# Side-chain swaps in a nanobody against Mini-ribonuclease 3

The target was Mini-ribonuclease 3 from Nosocomiicoccus.

Target sequence: MDNLYEIHDLTKAYVGDAVYSMYVRKHIVKSSPRIRANDAHQLGTTFEKATSQSKALQALEDILTDEEKEIVRRAKNKKSNTKAKSATSKEYQEATGLEALVGVLYLNEKYDRLDALFEIIVRGEYL

Starting nanobody, numbered sequentially along the chain: EVQLLESGGGEVQPGGSLRLSCAASGSTGGRHRDSWYRQAPGKQREWVSTILVSGRPVYAESVKGRFTISRDNAKNTLYLQMSSLRAEDTAVYYCARRVVLNAPTGEYKRYWGQGTLVTVKP

In silico complex, binder last:
Amino acid sequence: MDNLYEIHDLTKAYVGDAVYSMYVRKHIVKSSPRIRANDAHQLGTTFEKATSQSKALQALEDILTDEEKEIVRRAKNKKSNTKAKSATSKEYQEATGLEALVGVLYLNEKYDRLDALFEIIVRGEYL
Amino acid sequence: EVQLLESGGGEVQPGGSLRLSCAASGSTGGRHRDSWYRQAPGKQREWVSTILVSGRPVYAESVKGRFTISRDNAKNTLYLQMSSLRAEDTAVYYCARRVVLNAPTGEYKRYWGQGTLVTVKP
Repeated sequence: MDNLYEIHDLTKAYVGDAVYSMYVRKHIVKSSPRIRANDAHQLGTTFEKATSQSKALQALEDILTDEEKEIVRRAKNKKSNTKAKSATSKEYQEATGLEALVGVLYLNEKYDRLDALFEIIVRGEYL
Repeated sequence: EVQLLESGGGEVQPGGSLRLSCAASGSTGGRHRDSWYRQAPGKQREWVSTILVSGRPVYAESVKGRFTISRDNAKNTLYLQMSSLRAEDTAVYYCARRVVLNAPTGEYKRYWGQGTLVTVKP
């Protein structure tokens, strides 16, 4: 049985935050090879902020498996001491859920799955 | 309202090929992405492939290299070309369309077909 639910909750989003940033940075530099580091950082934050991650999660929900949806649901129910000033509680919870999913997929070496999800996320096709 | 109707399912031997079609009717004026899903007996429905608004395809790992999704916008029809079929591909295949209702808010509506059965004999 593939038990994606057994990964420790705190390490899911912790890893997921880093993996998310890696995919976003990869997209940015491949799309704009001469971009300056400060401009790349600022553009990256527009993808990574909770409001953007909330919209990305909504765009992904119709392709997630039931197991993946459960990972997201569990992470959304966890409390955190960190909140973005520009995000509602719902948006913060959804962003945490998405990062937890990304972290679980990475920790279980589901790299092709991550590539498929991030094609949707970084292309803005979720709208 | 959008209505989706799948066809092209049937029985095939391992290694064989099938082409599924999904005819869409009703309003198609908005931006949309289209997907195939499948559900084997006793299993959860699983995502197979999506063709994005841009026309770019994305595939589940289990079908990459064997299945090809395409769309004919003039006929308002989605296709799934399946090749190198295996016993584990046996399932009811569903098409789905996700239509953007309000781009700024991210609001969408998803429509489902009735499904078409694909059986790969062991």

Every structure and outcome here reflects a computed prediction of the interface, and none was measured in a laboratory.

## Round 1: R31K, R33Y, G106Y

Under R31K, R33Y and G106Y, predicted affinity fell far below that of the starting design, which served as the reference. In the binder's CDR1, R33 had formed a salt bridge with target D62 and a hydrogen bond to the backbone of target A59. Binder R31 and G106 had only grazed target L127. The variant could not be placed reliably, plausibly because tyrosine lacks the charge of R33, and the swaps were dropped.

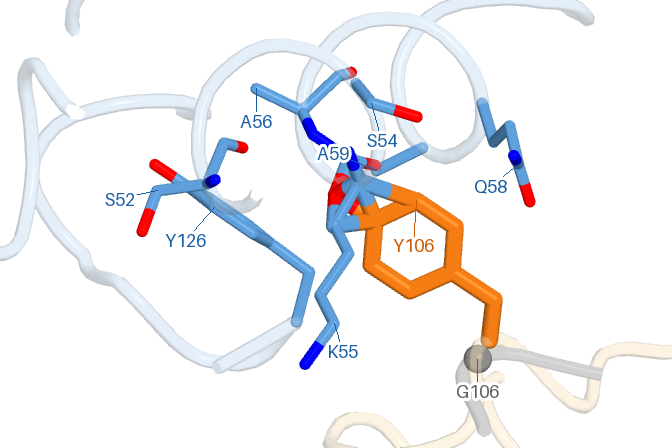
G106Y near target K55, Q58 and Y126, with the old residue in gray, the new side chain in orange and target residues in blue. Only one of the repeated predictions is pictured each time, with dashes for its possible hydrogen bonds; the text follows the consensus of the predictions, so the two can differ.

## Round 2: R33M, V53Y, G106V

With the reference as the baseline, R33M, V53Y and G106V sharply lowered predicted affinity. Methionine is long and flexible but cannot form a salt bridge with target D62. Binder V53, in CDR2, had rested against target E125 and hydrogen-bonded to it through the backbone, an arrangement a bulky ring might disturb. No dependable binding mode emerged, and the reference stood.

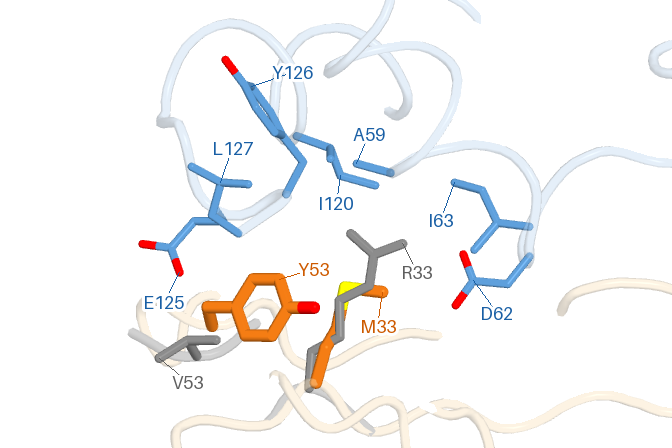
R33M and V53Y overlaid on the reference pose, near target A59, D62 and E125.

## Round 3: R33L, V100I, A103W

R33L, V100I and A103W greatly weakened modelled affinity and were discarded. In the binder's CDR3, V100 had lain against target L127, which A103 just reached. Leucine at binder position 33 could make none of arginine's polar side-chain contacts, although without a credible complex, crowding by the larger CDR3 residues remained possible too.

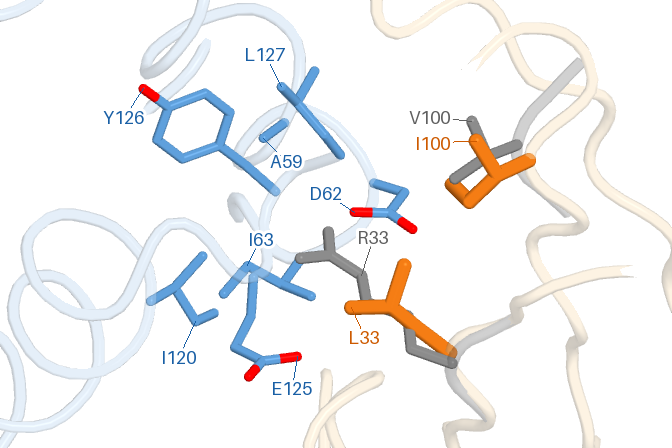
R33L and V100I overlaid on the reference pose, near target A59, D62 and L127.

## Round 4: S54I, R56K, G106L

S54I, R56K and G106L were strongly unfavorable for predicted binding. In CDR2, binder S54 had made a backbone hydrogen bond to target E125, while binder R56 had paired with target E119 close to the like-charged target R123. Lysine kept that charge with a shorter reach, and the other swaps added hydrophobic bulk at small residues. The variant had no settled placement to distinguish these effects, and it was set aside.

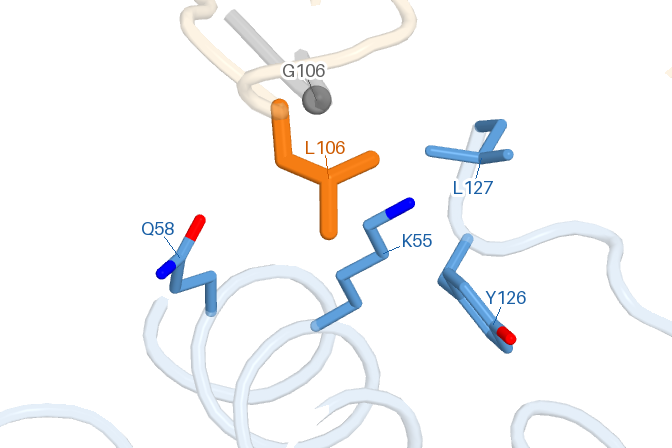
G106L overlaid on the reference pose, near target K55, Q58, Y126 and L127.

## Round 5: R33Q, R56Y

The computed affinity of the variant with R33Q and R56Y came out behind the reference, which was retained. Both swaps replaced an arginine with a neutral residue, ruling out the salt bridges to target D62 and E119. The binder's position became uncertain, and the loss could not be assigned to either swap alone.

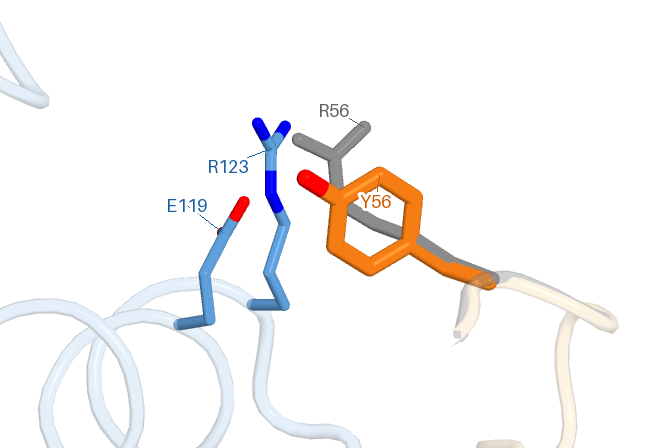
R56Y overlaid on the reference pose, beside target E119 and R123.

## Round 6: S54R, V58Y

S54R with V58Y was predicted to be a large setback, and neither was kept. Binder V58 had sat against A116 on a target helix, where a tyrosine may not fit. Arginine at binder position 54 also added positive charge in the neighborhood of target R123. Both explanations were tentative, since no trustworthy complex was obtained.

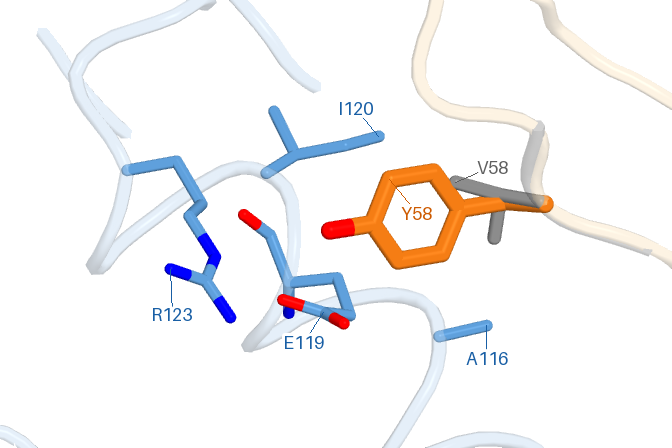
V58Y overlaid on the reference pose, near target A116, E119, I120 and R123.

## Round 7: H32Y, S54D, P104E

Under H32Y, S54D and P104E, predicted affinity rose sharply, and this variant became the reference. Binder Y32 brushed target L127, whereas histidine had held no steady contact. Binder D54 gave up the backbone hydrogen bond to target E125 and lightly touched target R123, while binder E104 preserved the backbone hydrogen bond to target K55. Binder R56 shifted its packing from target E119 to R123.

An aspartate may have eased the repulsion between those neighboring arginines. However, the new contacts were modest for so large a gain, and no single swap could be credited.

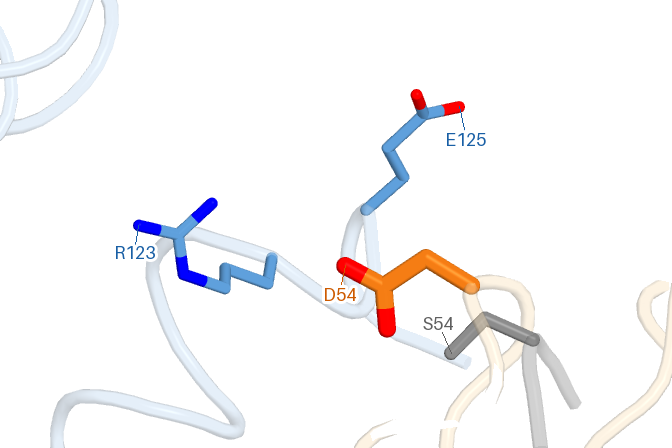
S54D beside target R123 and E125.

## Round 8: Y32M, V58Y, A103E

Relative to the new reference, Y32M, V58Y and A103E greatly lowered computed affinity and were rejected. Binder Y32 and A103 had made only marginal contact with target L127 and K55, respectively. As in round 6, a variant carrying V58Y lacked a reliable pose, which suggested limited room against target A116.

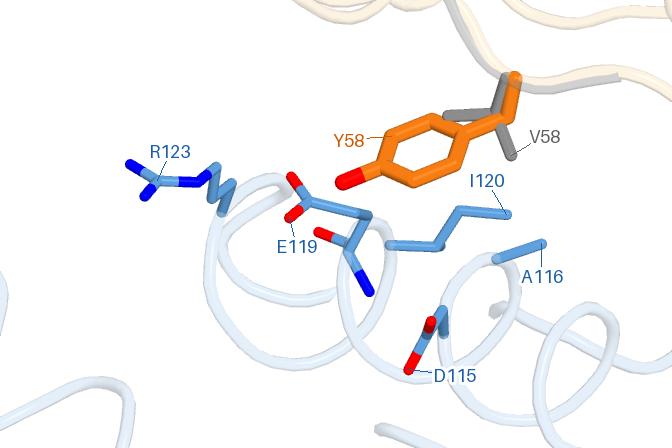
V58Y overlaid on the reference pose, near target D115, A116, E119 and I120.

## Round 9: R31H, R98K

R31H and R98K severely weakened predicted affinity, leaving the reference in place. Binder R31 had leaned on target L127. Binder R98, in CDR3, had packed against target A59 and L127 and hydrogen-bonded to the L127 backbone. The binding mode became uncertain although lysine preserved the charge, so arginine's broad, flat tip may have mattered, as may the change at position 31.

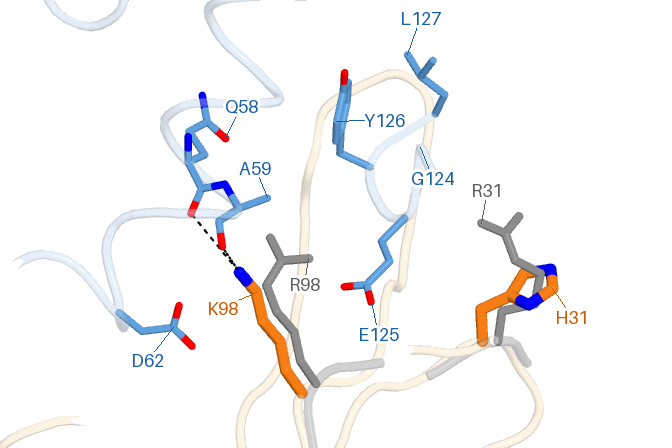
R98K and R31H near target A59, D62, E125 and L127.

## Round 10: R33W, T105L, R110Y

R33W, T105L and R110Y were highly unfavorable for modelled binding and were not retained. Binder R33 had hydrogen-bonded to the backbones of target A59 and L127, and binder R110 had formed a salt bridge with target D62. Binder T105 had only skimmed target K55. No convincing complex formed, perhaps because rigid aromatic rings could not reproduce the arginines' polar contacts.

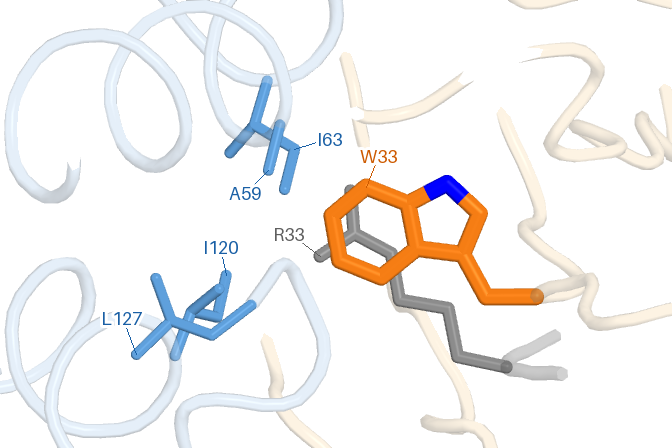
R33W among target A59, I63, I120 and L127.

## Round 11: R56Y, A103P, R110L

The predicted affinity of the variant with R56Y, A103P and R110L came out ahead, making it the reference. Binder Y56 lay against target E119 and R123, giving up a salt bridge with the former but removing the like-charge pairing with the latter. Binder L110 kept the packing against target D62 without the salt bridge, and binder P103 touched target K55 as lightly as alanine had.

Elsewhere, binder Q44 gained a hydrogen bond to the backbone of target D66, binder W47 met target A116, and binder Y108 hydrogen-bonded to target E61. A neutral ring may suit the mixed charges facing position 56. R56Y had also appeared in round 5, which pointed toward R33Q as the liability there, though the backgrounds differed.

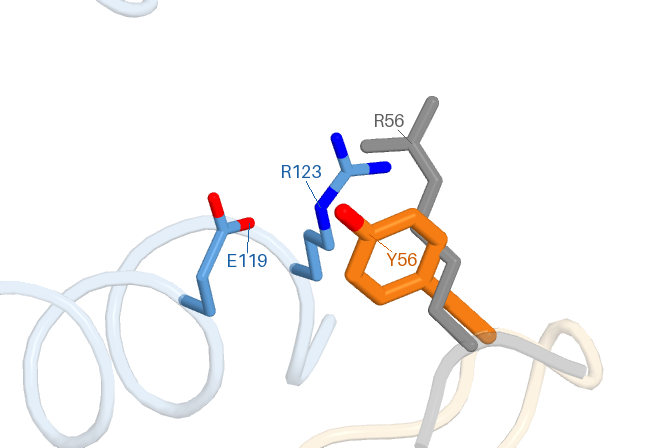
R56Y beside target E119 and R123.

## Round 12: R31P, V100I, E107D

R31P, V100I and E107D were likely a wash for predicted binding, so the reference was unchanged. Proline at binder position 31 lost arginine's faint contact with target E125. Binder I100 grazed target E125 as well as Y126, and binder D107 brushed target Q58 as glutamate had. All these contacts were slight, consistent with the small net effect.

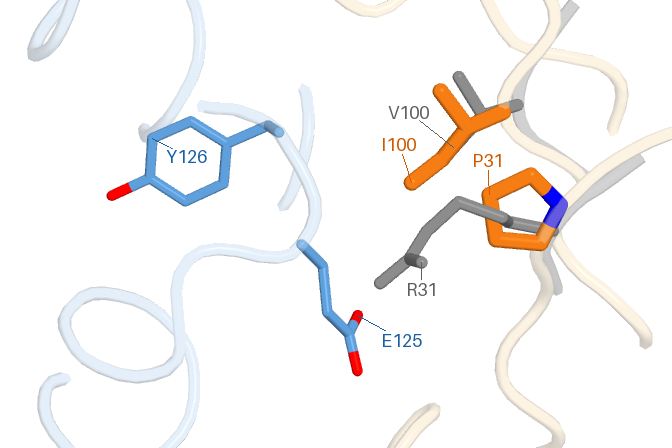
V100I and R31P near target E125 and Y126.

## Round 13: R98Y, E104D, G106L

Under R98Y, E104D and G106L, computed affinity dropped steeply, and the swaps were abandoned. Binder R98 had rested on target A59, binder E104 had made a backbone hydrogen bond to target K55, and binder G106 had just reached target Q58. The variant could not be positioned with confidence. Losing either the arginine or glycine's backbone freedom could have disrupted the fit of CDR3.

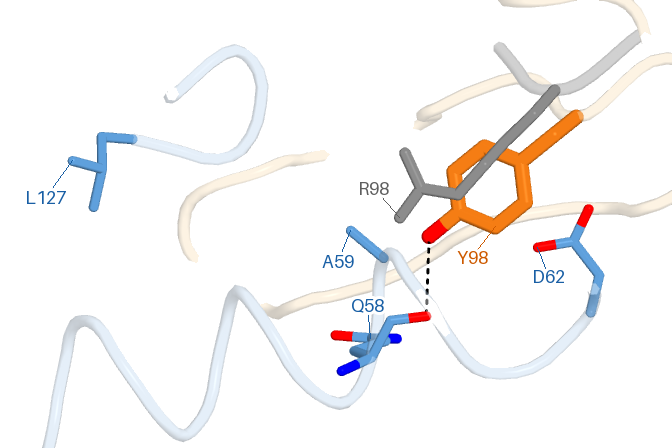
R98Y near target Q58, A59, D62 and L127.

## Round 14: V100I, E107D

V100I and E107D kept predicted affinity at about the reference baseline and were not carried forward. Binder I100 packed against target E125, whereas valine had lightly touched target Y126. The shorter binder D107 lost a glancing contact with target Q58. These small changes either mattered little or offset each other.

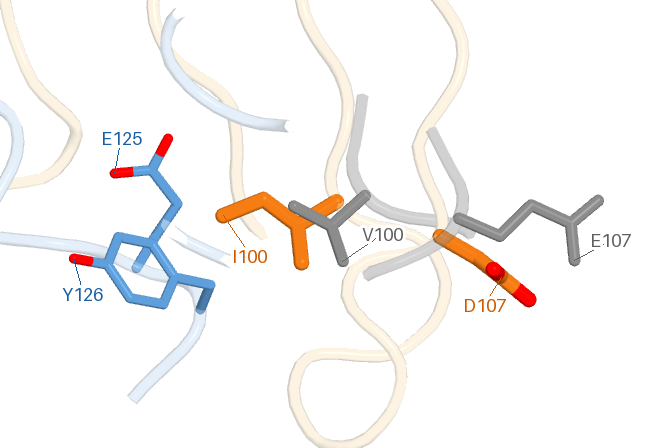
V100I and E107D, shown with target E125 and Y126.

## Round 15: R33K, L52V

R33K and L52V greatly weakened expected affinity, and the reference held. Binder R33 had linked the backbone of target A59 with the carboxylate of target D62, while binder L52 had covered target I120 and R123. Both swaps were conservative, yet no reliable pose remained. Lysine may have lacked the necessary hydrogen-bonding geometry, or valine may have been too short to reach its partners.

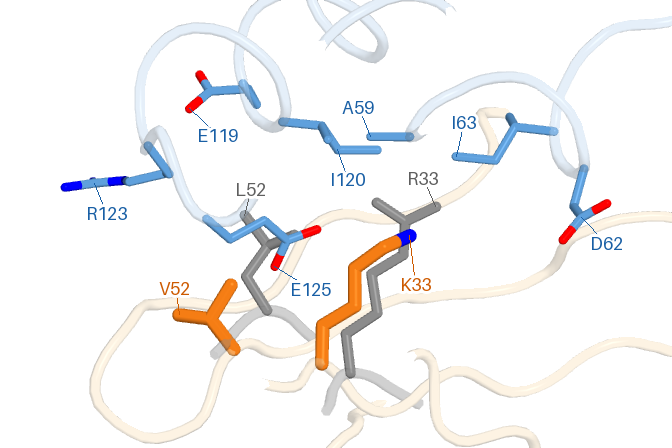
R33K and L52V near target A59, D62, I120 and R123.

## Round 16: R33F, Y56Q

R33F and Y56Q were strongly unfavorable for computed binding and were dropped. Phenylalanine could offer neither the hydrogen bond to target A59 nor the salt bridge to target D62. Glutamine removed the ring that had lain across target E119 and R123. The complex was poorly defined, as with the earlier variants that replaced binder R33.

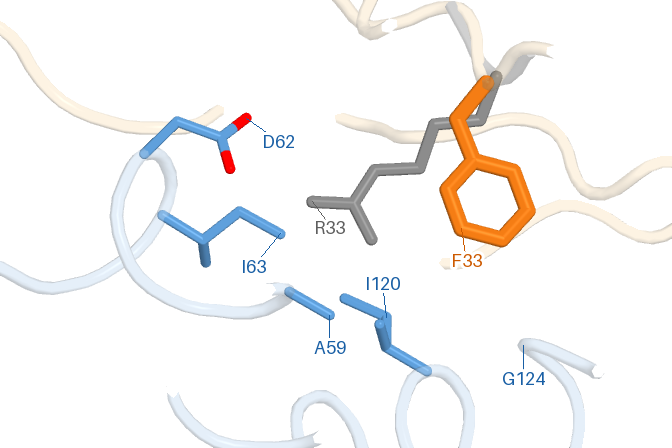
R33F overlaid on the reference pose, near target A59, D62, I63 and I120.

## Round 17: R98I, E104Y, Y108I

The modelled affinity of the variant with R98I, E104Y and Y108I came out far behind the reference, which stayed. The binder adopted a different pose. Its residue 98 moved from target A59 to I120, and its residue 104 traded the backbone hydrogen bond with target K55 for a faint contact with target T65. Its residue 108 exchanged the hydrogen bond to target E61 for packing against target A116. The new hydrophobic contacts apparently did not compensate for those lost.

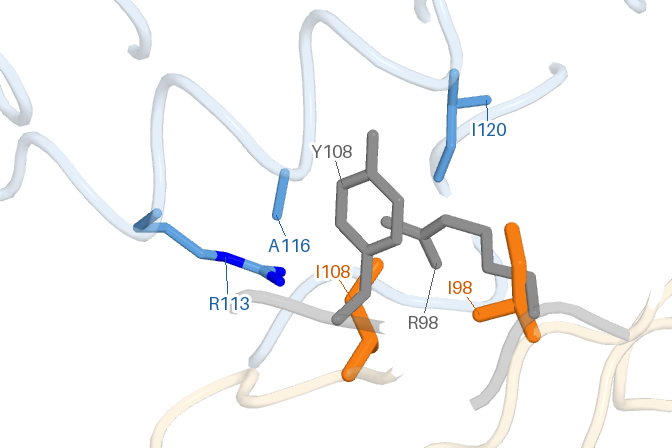
R98I and Y108I near target R113, A116 and I120, with the reference binder overlaid on the new pose.

## Round 18: R31P, E107D

R31P with E107D was predicted to be an improvement, and both were kept. Binder P31 grazed target E125 as arginine had, and binder D107 had no steady contact. The larger changes lay elsewhere: binder R33 switched its salt bridge from target D62 to E125, binder R98 also paired with E125, and binder Y37 lost its hydrogen bonding to target D62.

Removing binder R31 may have left target E125 more available to the other arginines. Round 12 differed only by also carrying V100I, so that swap appeared to cancel the gain, perhaps by intruding near E125. Neither R31P nor E107D was tested alone.

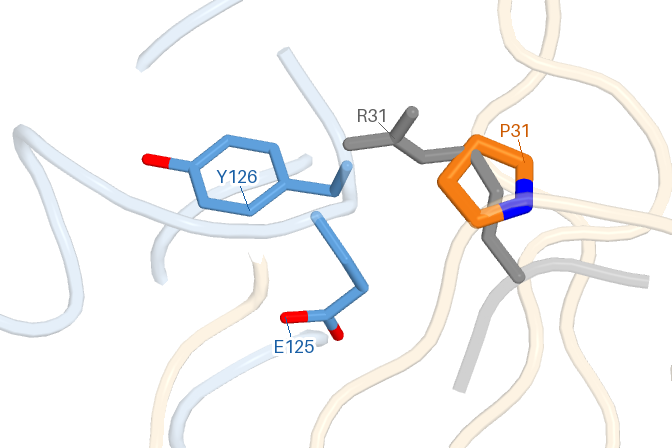
R31P near target E125 and Y126.

## The final design

The round 18 variant was the best overall, with a confidently modelled interface and predicted binding far better than at the start. It carried R31P, H32Y, S54D, R56Y, A103P, P104E, E107D and R110L.

Final sequence: EVQLLESGGGEVQPGGSLRLSCAASGSTGGPYRDSWYRQAPGKQREWVSTILVDGYPVYAESVKGRFTISRDNAKNTLYLQMSSLRAEDTAVYYCARRVVLNPETGDYKLYWGQGTLVTVKP

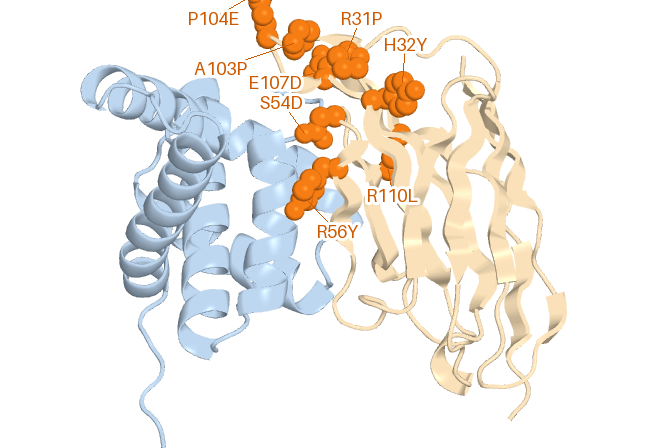
The whole final complex, with the target in pale blue, the binder in pale orange and the side chains that differ from the start as orange spheres.

## What the predictions favored

The predictions favored arginine at binder positions 33 and 98, where both met target A59 and paired with target E125. In CDR2, they favored an aspartate at 54, which ended in a salt bridge with target R123, and a tyrosine at 56 lying across target E119 and R123. Hydrophobic binder residues W47, L52 and V58 covered the helical surface formed by target I63, A116 and I120. Around this core, hydrogen bonds joined binder Q44, Y108 and the P103 backbone to target D66, E61 and K55, respectively, while leucine sufficed at binder position 110 against target D62.

Because swaps came in groups, the liabilities were inferred from recurring patterns. Every variant that replaced binder R33 or R98, even with lysine, fared worse, as did every variant with tyrosine at 58 or a larger residue in place of G106. The predictions therefore favored keeping both arginines, avoiding bulk at binder positions 58 and 106, and retaining valine over isoleucine at 100.